User: The target is GDP-mannose pyrophosphatase from Pseudomonadota.

Target sequence: MIFRKKLKNLQLSNNINLINKKFKKNQYYHYLKTPNLSLVIPIINNKIIVVSQKRIPINKINYEFPCGNIEKNETPLITAKKELLEETGFESNKFIKVISFYTEPGRLTSKMNVFFSKELIKIGNPEKGIKIHLFDKRKIFELIKNNRFNNSSHIAAFLFFLNQRIT

Starting binder: SPYLDSDRDFAEFKRALERTGDPFDAFVRLFFRAFNRAQRRFGPVDIVSFFMAFLRAFERSSERDGDGAMEAFLS

This is the structural model for those sequences.
Amino acid sequence: MIFRKKLKNLQLSNNINLINKKFKKNQYYHYLKTPNLSLVIPIINNKIIVVSQKRIPINKINYEFPCGNIEKNETPLITAKKELLEETGFESNKFIKVISFYTEPGRLTSKMNVFFSKELIKIGNPEKGIKIHLFDKRKIFELIKNNRFNNSSHIAAFLFFLNQRIT
Amino acid sequence: SPYLDSDRDFAEFKRALERTGDPFDAFVRLFFRAFNRAQRRFGPVDIVSFFMAFLRAFERSSERDGDGAMEAFLS
């Protein structure tokens, strides 16, 4: 059965637009135009700051790295600094780029920009609803294995971070 | 399995562990060796899906061989 329903593009929120692109004659491809992202892996000595919060779509607490939307006229680096501060209360002037990749290119336009940071200074508190944890790499690996650190783009970021550190 | 050649990959794991003294580092090096091999053979591979399958293969090989590779990794 060919999908033949014409749908208009819809702005679902300030940052999310449903796009209906003509793919073939009488066929439409549906996807979401979503913001690009910055993610930071914040390092204190041999440990990493990990955040946890309840995620509405899955109704579960998930362990993740600090991450957020790149707003208009922000660079990926500016966003990484902002999200680190907002989510954890830490600041840093030492950010190193790891990689960029598309998170779900079959349905989303978002590109993830991954940094790690070091020389952190605590200047504030985590955002309400966010807990911070200080874990070594083995603990993060255990949380991935046990489905507690369970965001595929954040897992990929961690793996690419590890590769950068060994090459 | 297509993810892990147990004889060669365990030998490589042990060499990396001996060189670095870090079982986690040795595991990560082994993983990226296997991942890069898979990408050369089959084209682009989803790294997270590959990682989860690789981890399972590593656990199975560790249990079967009895040489404590997983225990060294976890310790």

Reply: All structures and binding effects discussed here are computed predictions, not measurements.

User: In the starting binder, Arg29 rests against target Ile166 and hydrogen-bonds to its backbone, while Val48 touches target Ser152, Ile155 and Ala156. Should I prioritize R29H+V48I when choosing which binders to make?

Reply: No, deprioritize it; predicted binding falls sharply. His29 makes no lasting target contact, and Ile48 keeps Ile155 and Ala156 but loses Ser152. Histidine may be too short or isoleucine too bulky, but their effects can't be separated. The start remains the running best.

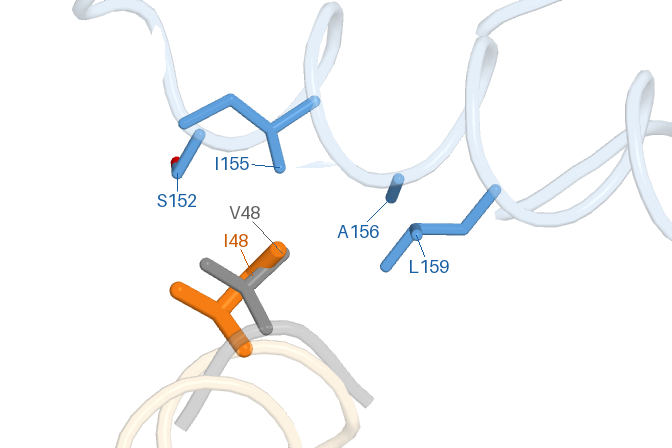
V48I with target Ser152, Ile155, Ala156 and Leu159, showing the old side chain in gray, the new in orange and target residues in blue. Only one of the repeated predictions is pictured each time, with dashes for its possible hydrogen bonds; the text goes by what most predictions agree on, which may be fewer bonds.

User: Binder Asn36, in helix 2, has no stable target contact. I only have budget for variants that improve binding. Does N36D qualify?

Reply: It doesn't; predicted binding goes down. Asp36 doesn't engage the target either, so the contacts leave this unexplained.

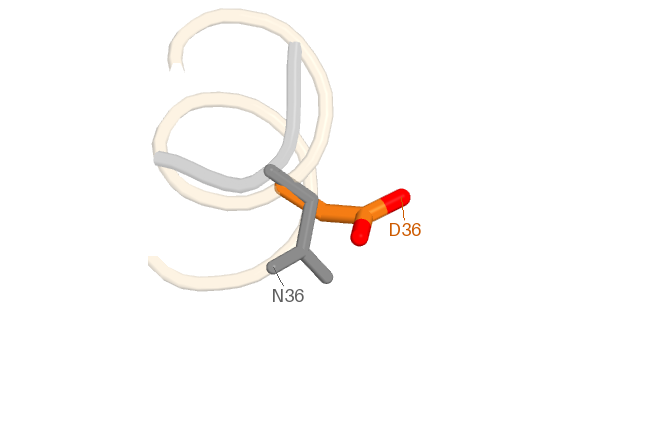
N36D, with no target residue close enough to draw.

User: Binder Phe73, in helix 4, lies against target Phe141, and its backbone hydrogen-bonds to target Arg138. Is F73V predicted to be the better binder?

Reply: Yes, predicted better, and it becomes the running best. Val73 keeps Phe141 but loses the hydrogen bond. Binder Leu74 now touches target Phe141 and Glu142, and binder Asp22 forms a salt bridge with Arg138. The smaller side chain may let its neighbours settle closer.

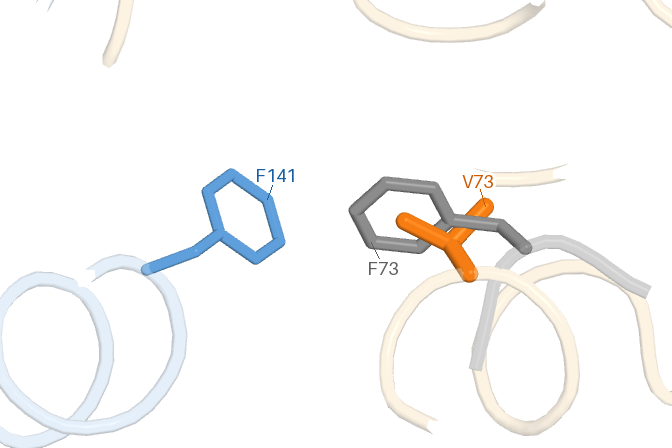
F73V beside target Phe141.

User: Binder Ala11, in helix 1, makes no lasting target contact. Should I expect A11D, added to F73V, to boost binding?

Reply: No, expect essentially no change. Asp11 also stays off the target, which probably explains the tolerance, although binder Ser75 picks up a backbone hydrogen bond to target Arg138. The mutation isn't kept.

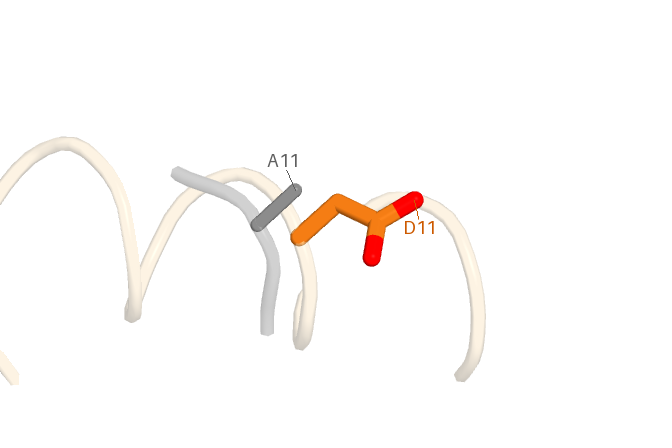
A11D, with no target residue within drawing distance.

User: Binder Phe51, in helix 3, sits against target Phe141 and Leu159. Is binding impaired by F51A?

Reply: Yes, predicted binding is severely impaired. The design can't be placed reliably on the target, so its contacts are unknown. Removing the ring probably leaves a hole between those hydrophobic target residues.

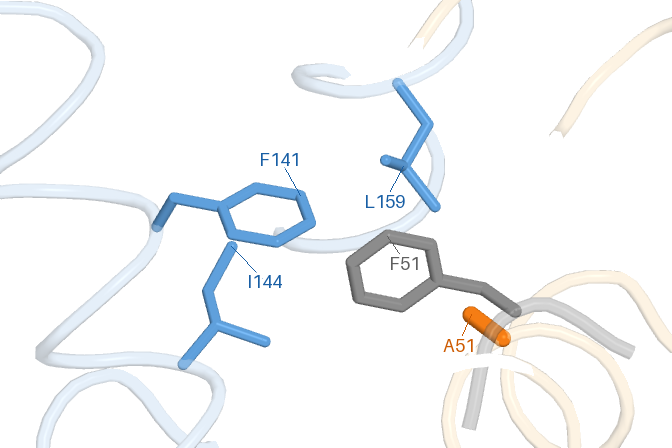
F51A with target Phe141, Ile144 and Leu159.

User: Binder Ile47, also in helix 3, meets target Ala156, Leu159 and Phe160. Is I47F expected to keep, gain or lose binding?

Reply: It is expected to lose a great deal. Phe47 touches the same residues, but contacts shift elsewhere. Binder Asp22 and Asp25 gain salt bridges to target Lys137, while binder Arg29 and Leu74 lose target Ile166 and Glu142, respectively. The ring may be too bulky, nudging the binder out of position.

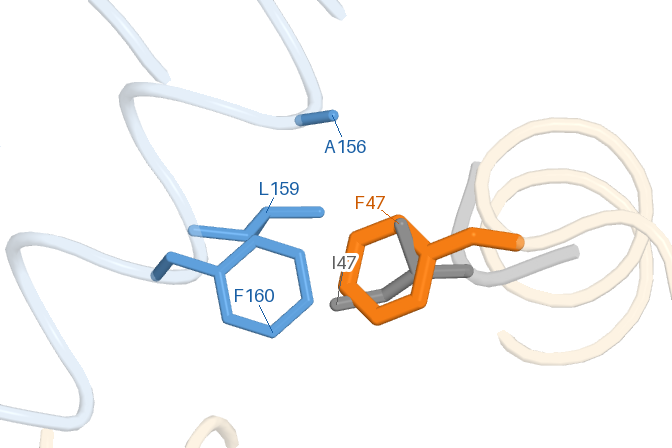
I47F with target Ala156, Leu159 and Phe160.

User: Binder Phe27, in helix 2, leans on target Phe141. Should I prioritize F27N?

Reply: No, deprioritize it; computed binding falls steeply. Asn27 has no stable target contact, binder Val73 and Leu74 both lose Phe141, and Leu74 also loses target Glu142. A small polar residue seems unable to hold this hydrophobic cluster together.

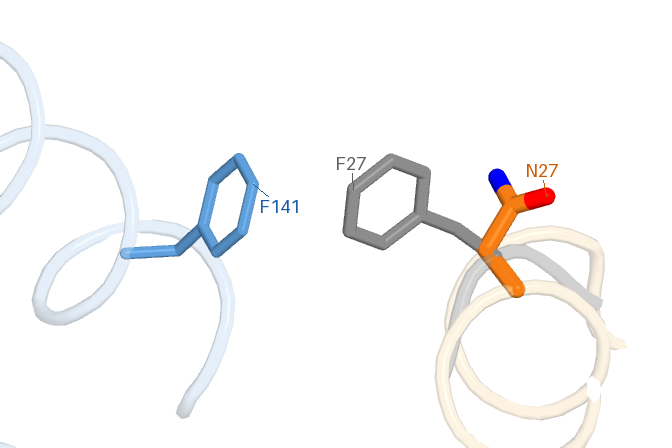
F27N beside target Phe141.

User: In the running best, Arg29 of helix 2 rests on target Ile166. Does R29E qualify for my improvements-only budget?

Reply: It doesn't; predicted binding is about flat. Glu29 only grazes Ile166, so neither that contact nor the positive charge appears essential. This casts suspicion on V48I in the earlier pair, without isolating it.

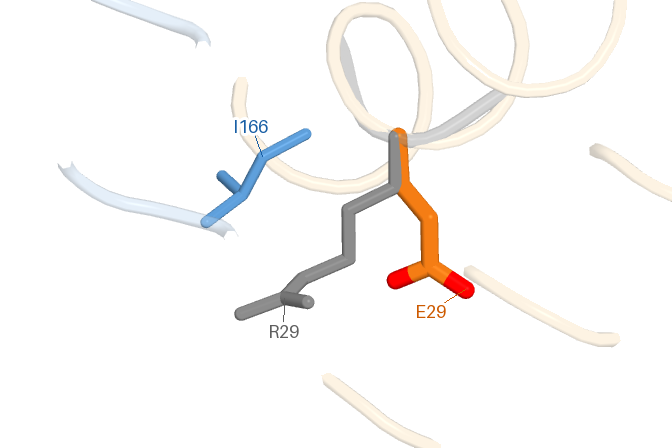
R29E beside target Ile166.

User: Binder Glu59, in helix 3, lies against target Lys145 and forms a salt bridge with it. Is E59W predicted to be the better binder?

Reply: No, predicted worse. Trp59 hardly reaches Lys145, and losing the charge pairing is the likely cost.

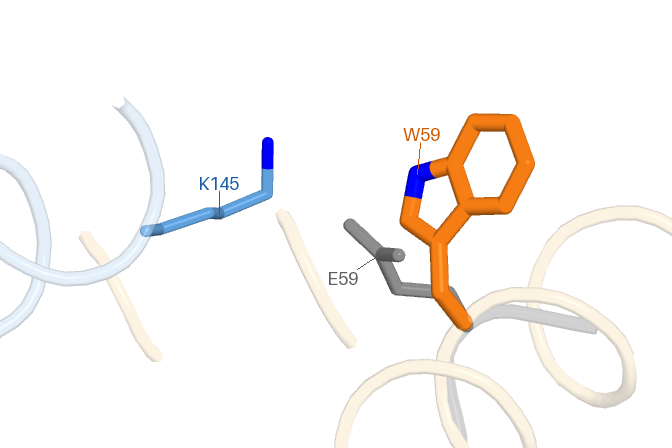
E59W beside target Lys145.

User: Binder Phe32, in helix 2, contacts target Leu159 and Asn163. Should I expect F32A to boost binding?

Reply: No, expect a large decline. Ala32 touches target Asn163 and Ile166 but misses Leu159. Binder Phe24 loses target Leu162, and binder Asp22 loses its salt bridge to target Arg138. New contacts, including a hydrogen bond from binder Asn36 to Asn163, apparently can't replace the ring's hydrophobic coverage.

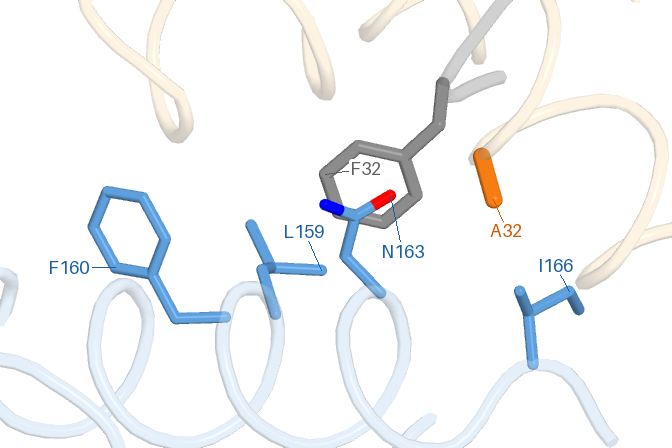
F32A with target Leu159, Phe160, Asn163 and Ile166.

User: Is binding impaired by F32V, which replaces that same ring with valine?

Reply: Yes, it is predicted to be impaired, though less than with alanine. Val32 likewise touches target Asn163 and Ile166 and misses Leu159, but the binder's Asp22 salt bridge survives. Hydrophobic bulk seems to matter here.

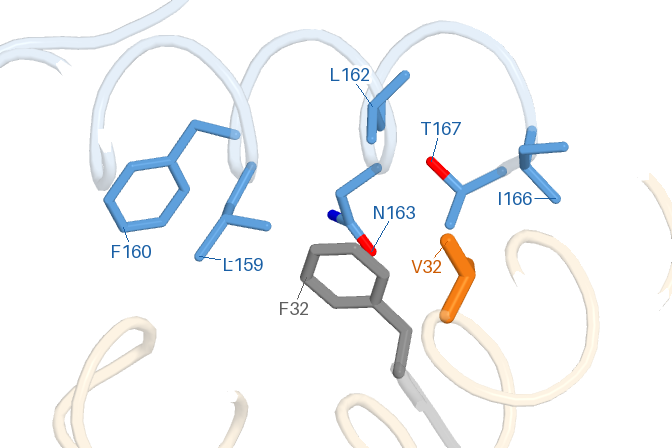
F32V with target Leu159, Phe160, Leu162, Asn163, Ile166 and Thr167.

User: F51D puts aspartate where the binder's ring meets target Phe141 and Leu159. Is this design expected to keep, gain or lose binding?

Reply: A heavy loss is expected. No trustworthy bound arrangement emerges, plausibly because burying a charge among hydrophobic side chains is costly. The running best still carries only F73V.

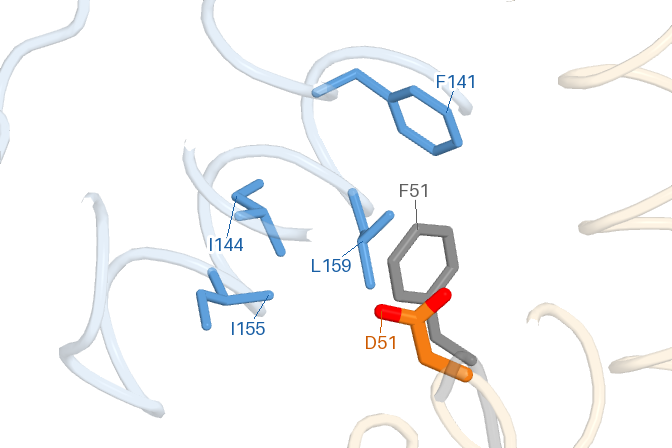
F51D overlaid on the earlier design's pose, with target Phe141, Ile144, Ile155 and Leu159.

User: Binder Phe32 touches target Leu159 and Asn163, while Met52, in binder helix 3, just brushes target Ile144. Should I prioritize F32W+M52F?

Reply: Yes, prioritize it; predicted binding rises, and both mutations join the running best. Trp32 keeps the old contacts, adds target Phe160 and hydrogen-bonds to the Leu159 backbone. Phe52 settles against target Ile144 and Ile155. The larger aromatics probably cover this hydrophobic surface better, even though binder Val28 and Arg29 lose target Ile166. Neither mutation can be credited alone.

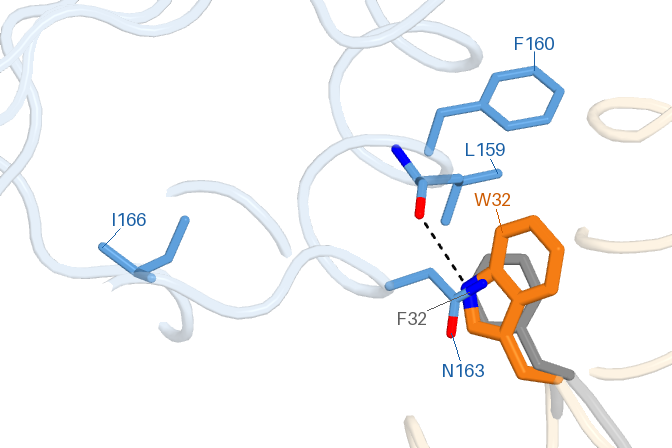
F32W with target Leu159, Phe160, Asn163 and Ile166.

User: Binder Phe51 still meets target Phe141 and Leu159. Does F51H qualify for my budget?

Reply: It doesn't; modelled binding goes far down. His51 touches both residues, but binder Trp32 loses its packing against Leu159, as do binder Val48 against target Ser152 and binder Glu59 against target Lys145. A smaller, polar ring seems a poor match for this greasy patch.

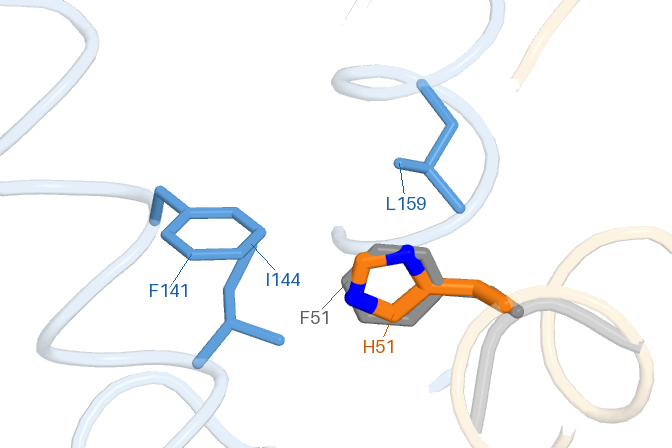
F51H with target Phe141, Ile144 and Leu159.

User: F51L+L74R changes that same Phe51 along with Leu74, in binder helix 4, which touches target Phe141, Glu142 and Lys145. Is this design predicted to be the better binder?

Reply: No, predicted worse. Leu51 keeps target Phe141 and Leu159, but Arg74 only skims Lys145, and binder Phe52 loses target Ile144 and Ile155. Binder Val28 and Arg29 regain target Ile166. Leucine may underfill the site, or Lys145 may repel arginine; either mutation could be responsible.

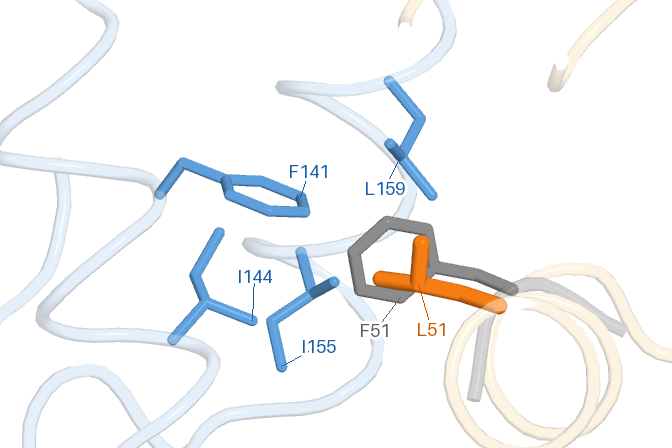
F51L with target Phe141, Ile144, Ile155 and Leu159.

User: Binder Leu30, in helix 2, has no persistent target contact. Should I expect L30A to boost binding?

Reply: Yes, a boost is predicted, and the mutation is kept. Ala30 doesn't engage the target either, so the contacts don't explain the gain.

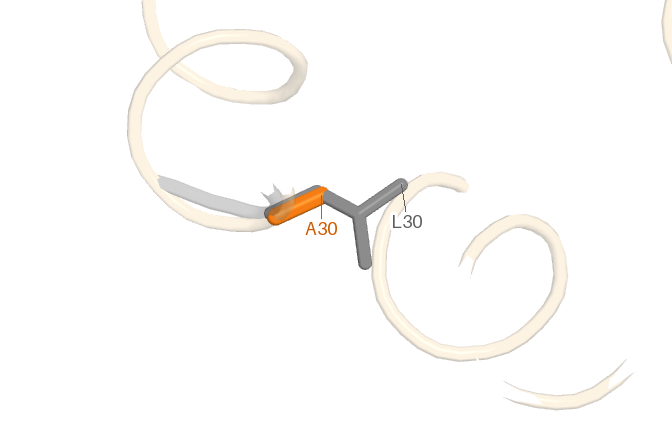
L30A, with no target residue near enough to show.

User: Which design is best overall?

Reply: The one carrying L30A+F32W+M52F+F73V. It is predicted to bind far better than the start, and its interface is modelled with confidence.

Its sequence: SPYLDSDRDFAEFKRALERTGDPFDAFVRAFWRAFNRAQRRFGPVDIVSFFFAFLRAFERSSERDGDGAMEAVLS

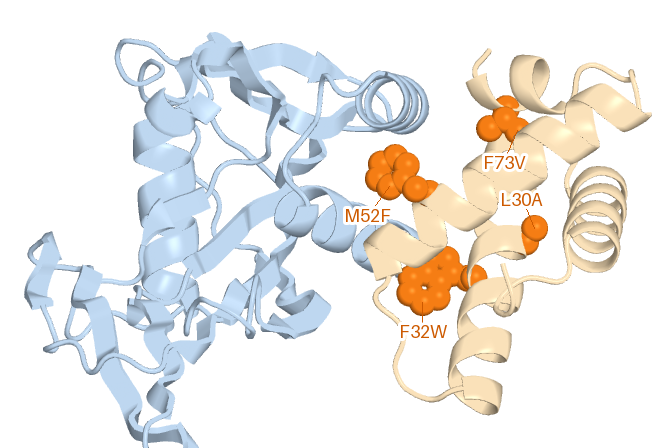
The whole final complex, with the target in pale blue, the binder in pale orange and side chains that differ from the start as orange spheres.

User: What does this target want from a binder?

Reply: The predictions favor a hydrophobic face covering the target's helices around Phe141 and Leu159. On the binder, that means phenylalanine at 51 to span both, phenylalanine at 27 against Phe141, and a large aromatic at 32, with the best result from Trp32 paired with Phe52. Binder Phe24, Val28 and Phe31 extend this face, though none is varied here.

Bigger isn't always better: the predictions favor the binder's aliphatic Ile47 and Val73 over phenylalanine, and Ala30 over leucine. Keeping Val48 and Leu74 is prudent, although each is changed only in a pair. Binder Glu59 supplies a negative partner for target Lys145.

They disfavor small or polar residues at binder position 51, asparagine at 27, shrinking 32, a ring at 47, aspartate at 36, and trading the salt bridge at 59 for bulk.